The target is the endoribonuclease YbeY from Alphaproteobacteria.

Target sequence: MNAVDLIVEDDAWSSLAGKTRLVEEAISAACKELPDRTPGVVAILLGGDEGVASMNAQFRGKAGATNVLSFPAGEHADNHLGDIALAHGVIQREAEDRDIALADHLRHLIIHGFLHLQGFDHQQDDEAEVMEAIERRALARLGVADPYPNEDPGPGPHSE

Starting minibinder sequence: DEEEEFIALAKNYDDSEEVLKFAFKFFKKNGILDEDVDEGSEKGVRYARFLLRIFEYFIEANN

Computed backbone of the complex, before any changes:
Amino acid sequence: MNAVDLIVEDDAWSSLAGKTRLVEEAISAACKELPDRTPGVVAILLGGDEGVASMNAQFRGKAGATNVLSFPAGEHADNHLGDIALAHGVIQREAEDRDIALADHLRHLIIHGFLHLQGFDHQQDDEAEVMEAIERRALARLGVADPYPNEDPGPGPHSE
Amino acid sequence: DEEEEFIALAKNYDDSEEVLKFAFKFFKKNGILDEDVDEGSEKGVRYARFLLRIFEYFIEANN
């Protein structure tokens, strides 16, 4: 399992108990689905919407908050895999809209961000299918429902 | 300009207190950190170091 450096910056996260265990278990579950994972420390920031929006604008050139940002470490970073920033307000609103627990949505987004640090992407359909399959398997280890309920969990759409 | 100064700071990042002090000032000015973050606290320092690491990535990606 990659070592985790958890930073809780926004007070809104105070309502979530067991944050350290939750984050570590999510990373562990993802690692079990990745036989050739890249080692290194994962820093995880539990932040707020304003802070994440500032990072998004400053480092991605994009406006507004998003639920999760992933920043892979540079090739010269010693023992550091990368950094993940999570926006409480966006994540809470998404969980409410989907009628799922905040903790479960957070678990998914941590795994999602971690897969980006491992070099996965979802800009094309085939990449998205690989990444989503790993996410589903990792979440299943945690007892978390499939986060992609409107998609066929099998070999994909019947566009074969 | 501020972005050029920040890039130069990030390229020289070494966990020194002086680098962290400039990072706090810059991040507070740009709304990334709340103005009342305690620069002497472990929480504040860890957050500033988090931000400095992602600036290092940003510089490498643009080289």

Nothing here was measured: every structure and every effect on binding is a model's prediction.

If F26W/F50L went into the binder, would the predicted complex be more or less stable?

Result: About equally stable, so the starting design remains the current lead. Binder F26, on helix 2, only grazes target Q58, while F50, on helix 3, lies against a largely nonpolar patch including target I7, A43, L45 and A85. Leucine may preserve enough of that greasy contact, but the mutant's placement is too uncertain to tell.

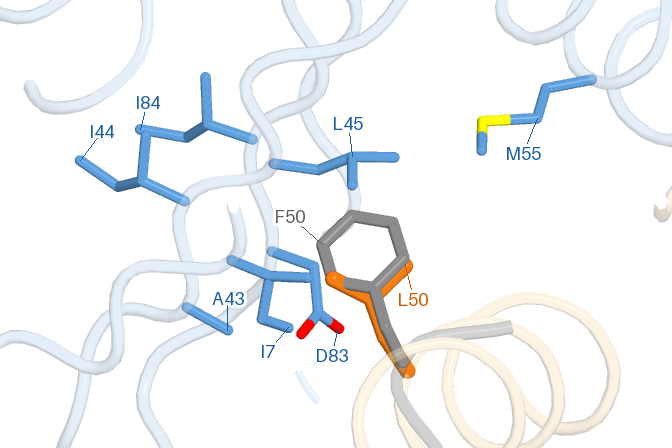
F50L beside target I7, A43, L45 and M55, with the old side chain gray, the new one orange and target residues blue. Throughout, dashed lines are the polar contacts of just the one model drawn; the text follows the consensus of the predictions, so the two can differ.

Is F26T/F50V likely to make the binder stickier toward the target?

Result: No, it is predicted to be less sticky and is set aside. Both binder rings give way to short, branched side chains, and no reliable binding arrangement emerges. Valine may reach less of the patch around target I7 and L45 than leucine does, though threonine at binder position 26 could also be responsible.

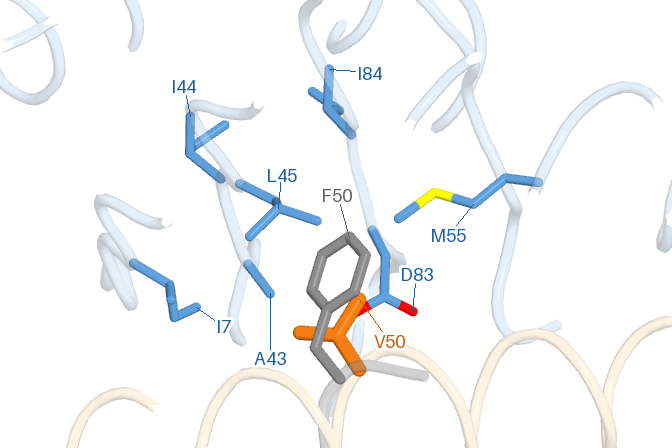
F50V with target I7, A43, L45 and M55.

Could Y47T boost the binder's affinity for the target?

Result: Yes, predicted binding improves, and this mutant becomes the current lead. On binder helix 3, Y47 touches target E9, L45 and M55, whereas threonine touches only E9. Elsewhere, binder K43 exchanges a hydrogen bond to the backbone of target V8 for a salt bridge with D11, and binder Y57 gains contact with target A73 and a hydrogen bond to D83. Removing the bulky ring may let the helix settle more favorably.

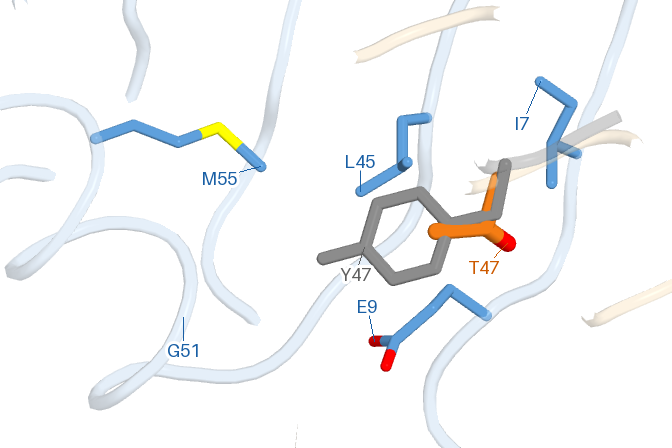
Y47T with target I7, E9, L45 and M55.

Would K43E make the modelled complex more or less stable?

Result: Less stable, so lysine stays. Binder K43, on helix 3, rests against target E9 and pairs with D11, but glutamate finds no lasting partner on this acidic loop. Binder Y57 also loses its hydrogen bond to target D83. These losses probably explain the drop in this design, without establishing that position 43 must always be positive.

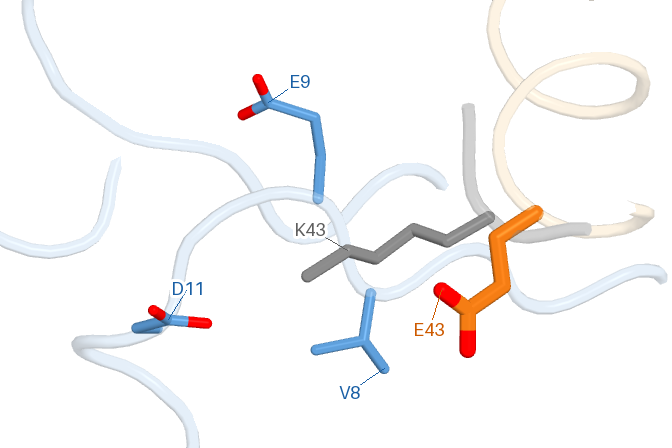
K43E with target V8, E9 and D11.

Is F27W/R46E likely to give a stickier binder?

Result: No, it is expected to be less sticky, and neither substitution is kept. Tryptophan on binder helix 2 makes fuller contact with target F59. On helix 3, however, R46 forms a salt bridge with target D5 and a hydrogen bond to the L6 backbone, and glutamate loses both, retaining only contact with I7. The polar losses plausibly outweigh the added packing.

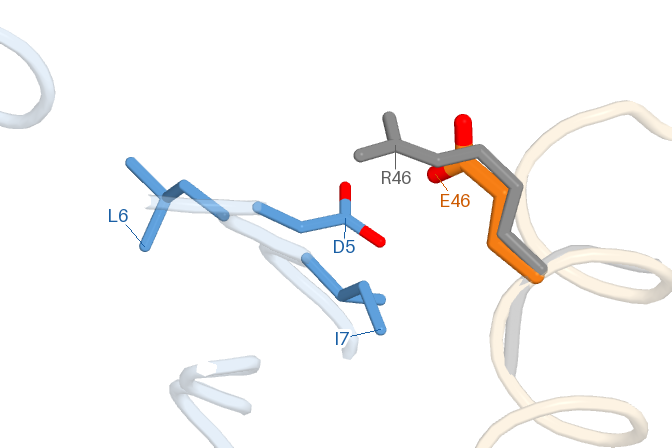
R46E with target D5, L6 and I7.

Could D34K/Y57R strengthen binding?

Result: Yes, predicted binding is stronger, making this the current lead. Binder loop residue D34 has no regular partner, while lysine pairs with target D10. On helix 3, arginine keeps the tyrosine's contacts with target F71, P72 and A73, adds hydrogen bonds to the F71 and P72 backbone, and forms a salt bridge with D83. Both substitutions bring positive charge to acidic sites, so either or both may help.

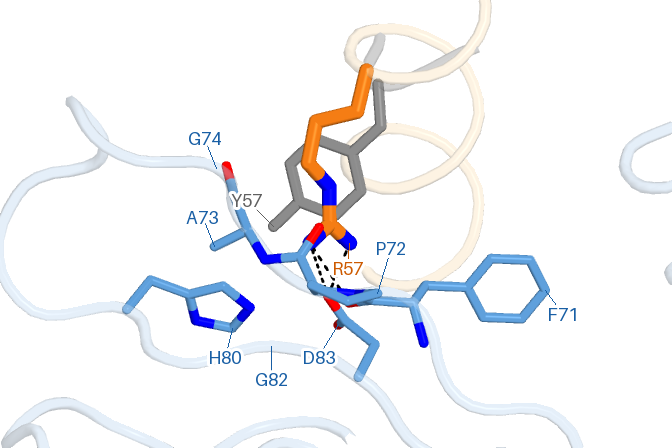
Y57R with target F71, P72, A73 and D83.

With T47H/I54V in the binder, would the predicted complex gain or lose stability?

Result: It loses stability, and the current lead stands. Both positions lie on binder helix 3. Histidine reaches target I7 and L45 as well as E9, and valine adds M55 to the isoleucine's contacts with target F59, F71 and D83. Yet binder G31 loses its backbone hydrogen bond to target S54, and binder K34 its salt bridge with target D10. A ring at position 47 may again hinder the fit, although valine's effect cannot be separated.

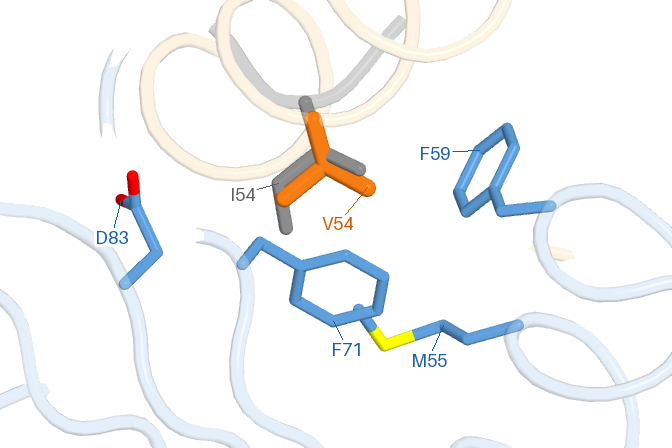
I54V with target M55, F59, F71 and D83.

Is F50G likely to make the binder cling more tightly?

Result: No, it is predicted to cling far less tightly and is dropped. Glycine removes the binder ring that covers target I7, A43, L45, I84 and A85, and the model cannot settle on a complex. This lone substitution shows that position 50 matters, probably because nonpolar surface needs covering, and perhaps also because glycine weakens helices.

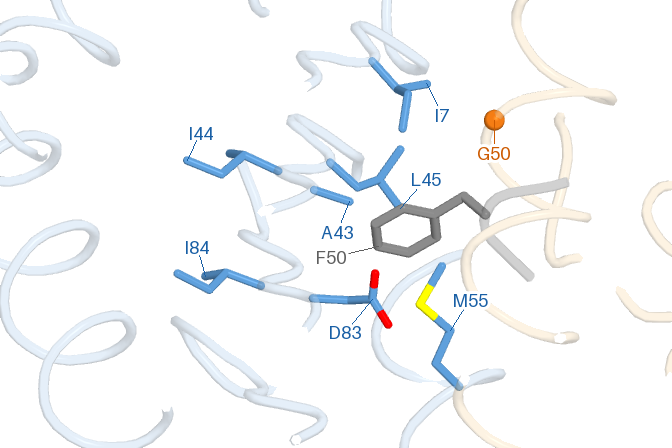
F50G with target I7, A43, L45 and I84.

Could F50H/R53A raise the binder's affinity?

Result: No, predicted affinity falls sharply, and the mutant is discarded. Histidine offers a more polar ring to the patch around target I7 and L45. Alanine cannot reproduce the hydrogen bond to target H80 or the salt bridge with D83 made by R53 on binder helix 3. Either could be costly, but the new contacts cannot be reliably modelled.

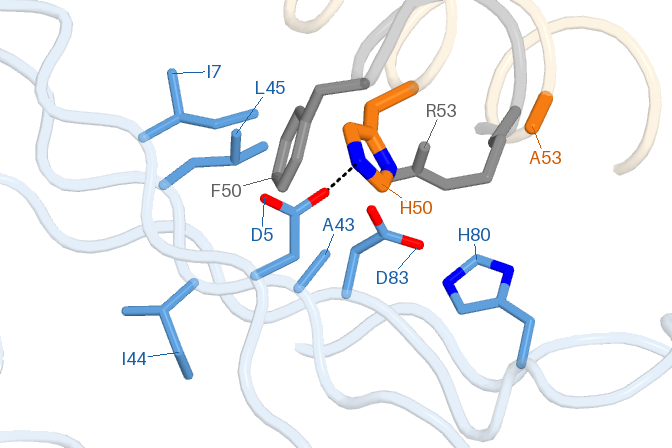
F50H/R53A with target I7, L45, H80 and D83.

Would R53L/F55V leave the modelled complex more or less stable?

Result: Much less stable, so the current lead is unchanged. Leucine retains some bulk at binder position 53 but cannot hydrogen bond to target H80 or pair with D83. Valine removes a helix 3 ring that leans against target F59. With no trustworthy placement of the mutant, both losses remain plausible causes.

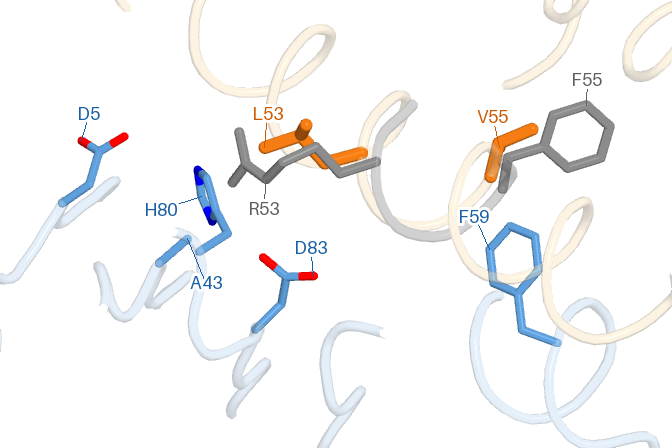
R53L/F55V with target F59, H80 and D83.

Is F50W/R57W likely to make the binder stickier?

Result: No, it is expected to be far less sticky and is not kept. Tryptophan may be too large for the space binder F50 occupies over target I7 and L45. At binder position 57, it removes the charge that pairs with target D83 and the group that bonds to the F71 and P72 backbone. The docking is too uncertain to separate these explanations.

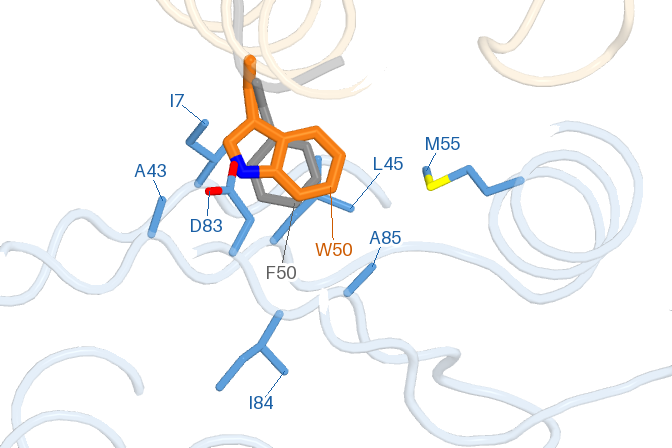
F50W with target I7, A43, L45 and D83.

Could N30L/L52I improve binding to the target?

Result: Yes, predicted binding improves, and the mutant becomes the current lead. On binder helix 2, N30 only brushes target Q58, whereas leucine lies firmly against it, and nearby binder I32 gains contact with target M55. Position 52 on helix 3 makes no consistent target contact before or after. Closer packing against the target helix is the visible explanation, though I52 could help through the binder's own fold.

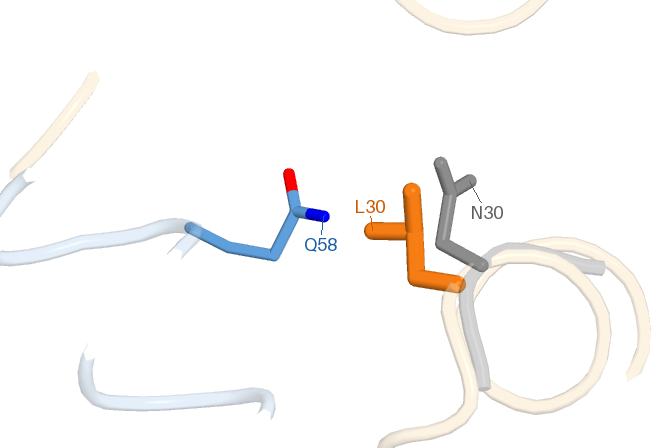
N30L with target Q58.

If L51V/F58W went into the binder, would the predicted complex be more or less stable?

Result: More stable, and both substitutions join the current lead. On binder helix 3, position 51 shifts its contact from target M55 to F59, and tryptophan offers F59 a broader ring than phenylalanine does. Binder L30 also gains a backbone hydrogen bond to target S54, and binder K34 a salt bridge with target E9. The pair may fit better around F59, but neither substitution can be credited alone.

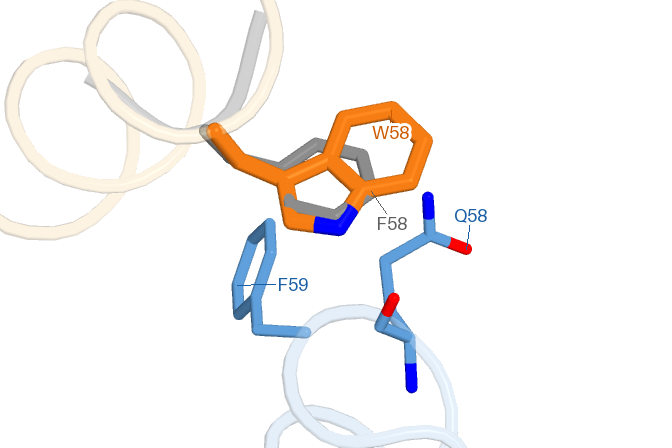
F58W with target Q58 and F59.

Is K43D/F50L likely to make the binder hold on more firmly?

Result: No, predicted binding is about unchanged, and the current lead stays. Aspartate loses the binder's salt bridge with target D11 and only skims I7 and V8. Leucine still touches target I7, L45 and D83 but gives up A43, I44 and A85, while binder T47 gains contact with target L45. The contacts do not fully explain why these losses cost so little. Leucine again appears tolerable, and lysine at position 43 is not indispensable here.

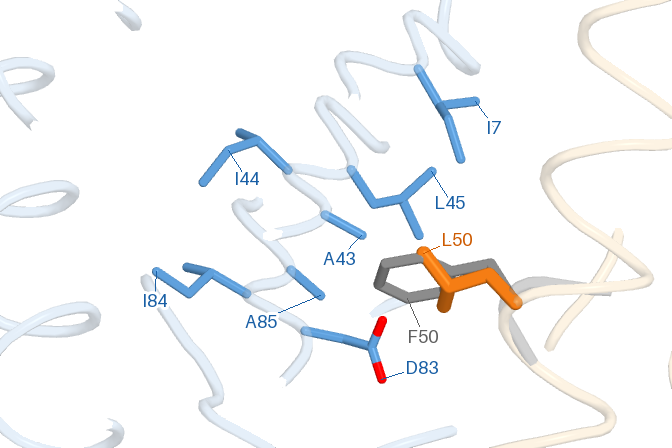
F50L with target I7, A43, L45 and A85.

Could I32T/R53Q boost affinity for the target?

Result: No, predicted binding is far weaker, and neither substitution is carried forward. Binder loop residue I32 nestles among target S54, M55, Q58 and F59, contacts that the smaller, polar threonine loses. Glutamine at binder position 53 loses the salt bridge with target D83 and scarcely reaches H80. The binder shifts, making new helix 2 contacts but losing the backbone hydrogen bonds from L30 and G31 to target S54. Two anchors seem to fail together.

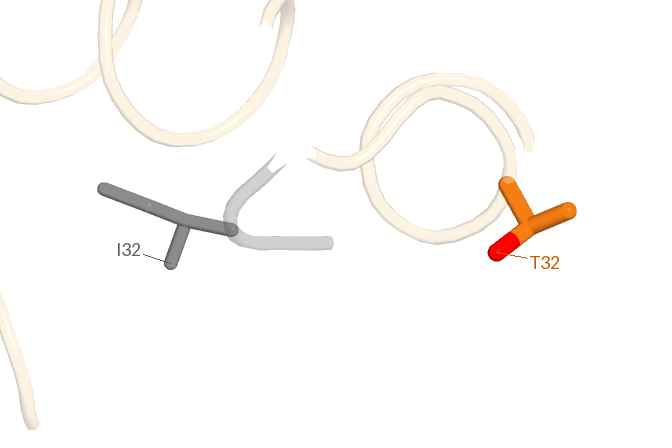
I32T with the old binder laid onto the new pose and no target residue close enough to draw.

Would R46Y/F50E make the computed complex more or less stable?

Result: Far less stable, so the mutant is dropped. Tyrosine cannot replace the salt bridge from binder R46 to target D5. Glutamate at binder position 50 would put a negative charge on a nonpolar patch, beside the acidic target D83. Both look unfavorable, though the model finds no dependable arrangement in which to check them.

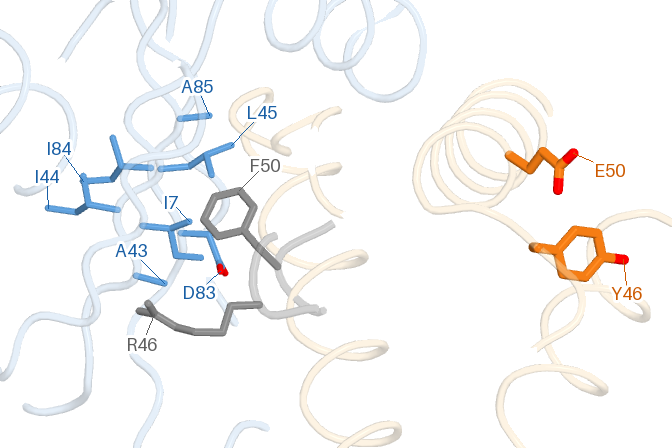
R46Y/F50E laid onto the earlier design's pose, with target I7, A43, L45 and D83.

Is G31K/R46Y likely to give a stickier binder?

Result: No, it is predicted to be much less sticky and is set aside. The backbone of binder G31 hydrogen bonds to target S54, and lysine may disfavor a loop shape that glycine allows. Tyrosine again removes the charge facing target D5. The mutant's position is unresolved, so the blame cannot be divided.

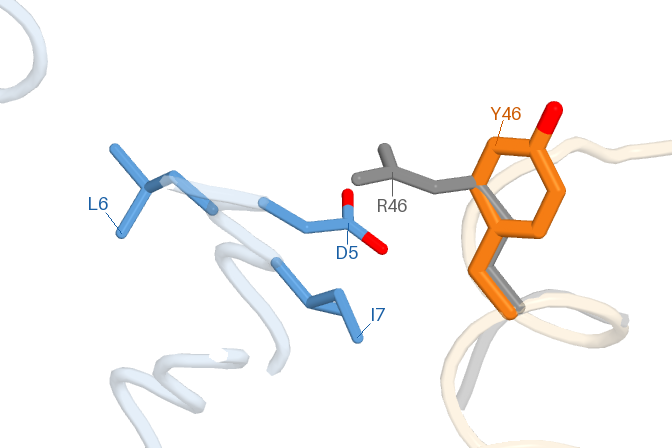
R46Y with target D5, L6 and I7.

Could F50W/F55V strengthen the binder's grip?

Result: No, the predicted grip is much weaker, and the current lead holds. Tryptophan keeps target I7 and L45, reaches M55 and hydrogen bonds to D83, but loses A43, I44 and A85. Valine loses target F59. Binder I32 also leaves target Q58 and F59, and binder G31 loses its bond to target S54. An oversized ring and a shrunken neighbor may together tilt the binder, at a cost that new loop contacts with target E9 and G51 do not offset.

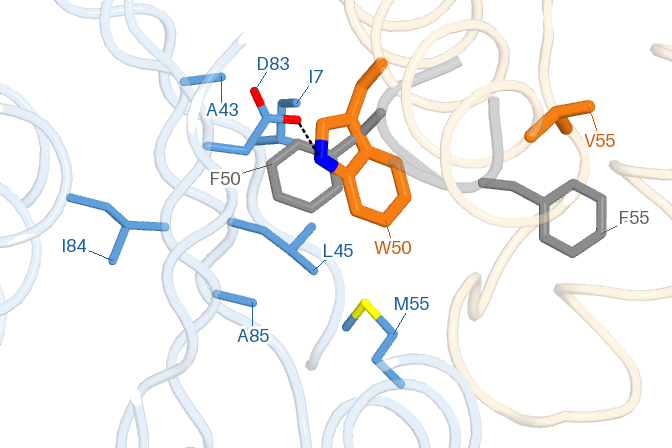
F50W/F55V with target I7, L45, M55 and D83.

With F50M/I54R in the binder, would the predicted complex be more or less stable?

Result: Much less stable, and the mutant is not kept. Methionine is nonpolar but lacks the flat ring of binder F50. Arginine puts a long, charged side chain where binder I54 meets target F59 and F71, which may outweigh any attraction to nearby D83. No convincing complex is found, so this remains an inference.

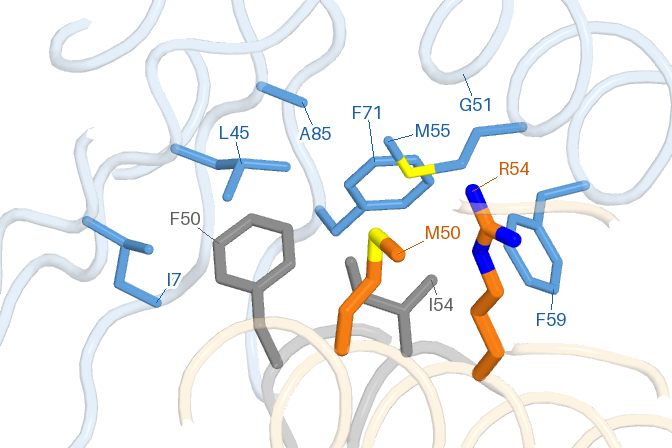
F50M/I54R laid onto the earlier design's pose, with target I7, L45, F59 and F71.

The best design overall carries N30L/I52 and the other retained substitutions, in full N30L/D34K/Y47T/L51V/L52I/Y57R/F58W. It is predicted to bind far better than the starting design, with a confidently modelled interface.

Final sequence: DEEEEFIALAKNYDDSEEVLKFAFKFFKKLGILKEDVDEGSEKGVRTARFVIRIFERWIEANN

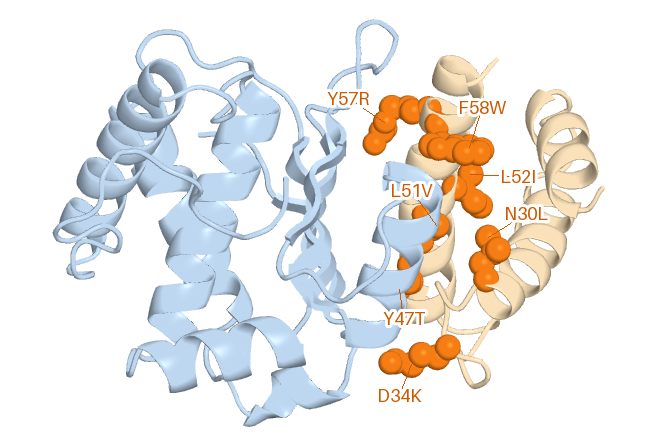
The final complex, with the target pale blue, the binder pale orange and side chains that differ from the start shown as orange spheres.

For this target, the predictions favor a nonpolar center bordered by positive charges. Binder position 50 covers the strands bearing target I7, A43, L45 and A85. Phenylalanine suits it and leucine appears tolerable, whereas glycine is very costly, and mutants with polar, tryptophan, valine or methionine replacements all fare worse alongside their partner substitutions. Binder I32, V51, I54, F55 and W58 gather around target F59, with L30 against target Q58 and G31 bonding to target S54. At binder position 47, small threonine is preferred to tyrosine.

Around that center, the predictions favor binder R46 facing target D5, R53 and R57 facing target D83, and lysines at 34 and, less strictly, 43 facing the acidic target loop from E9 to D11. They argue against removing those arginines, putting charge into the nonpolar center, or adding bulk that displaces the binder's loop from target S54. Because most substitutions come in pairs, this overall pattern is better supported than most single assignments.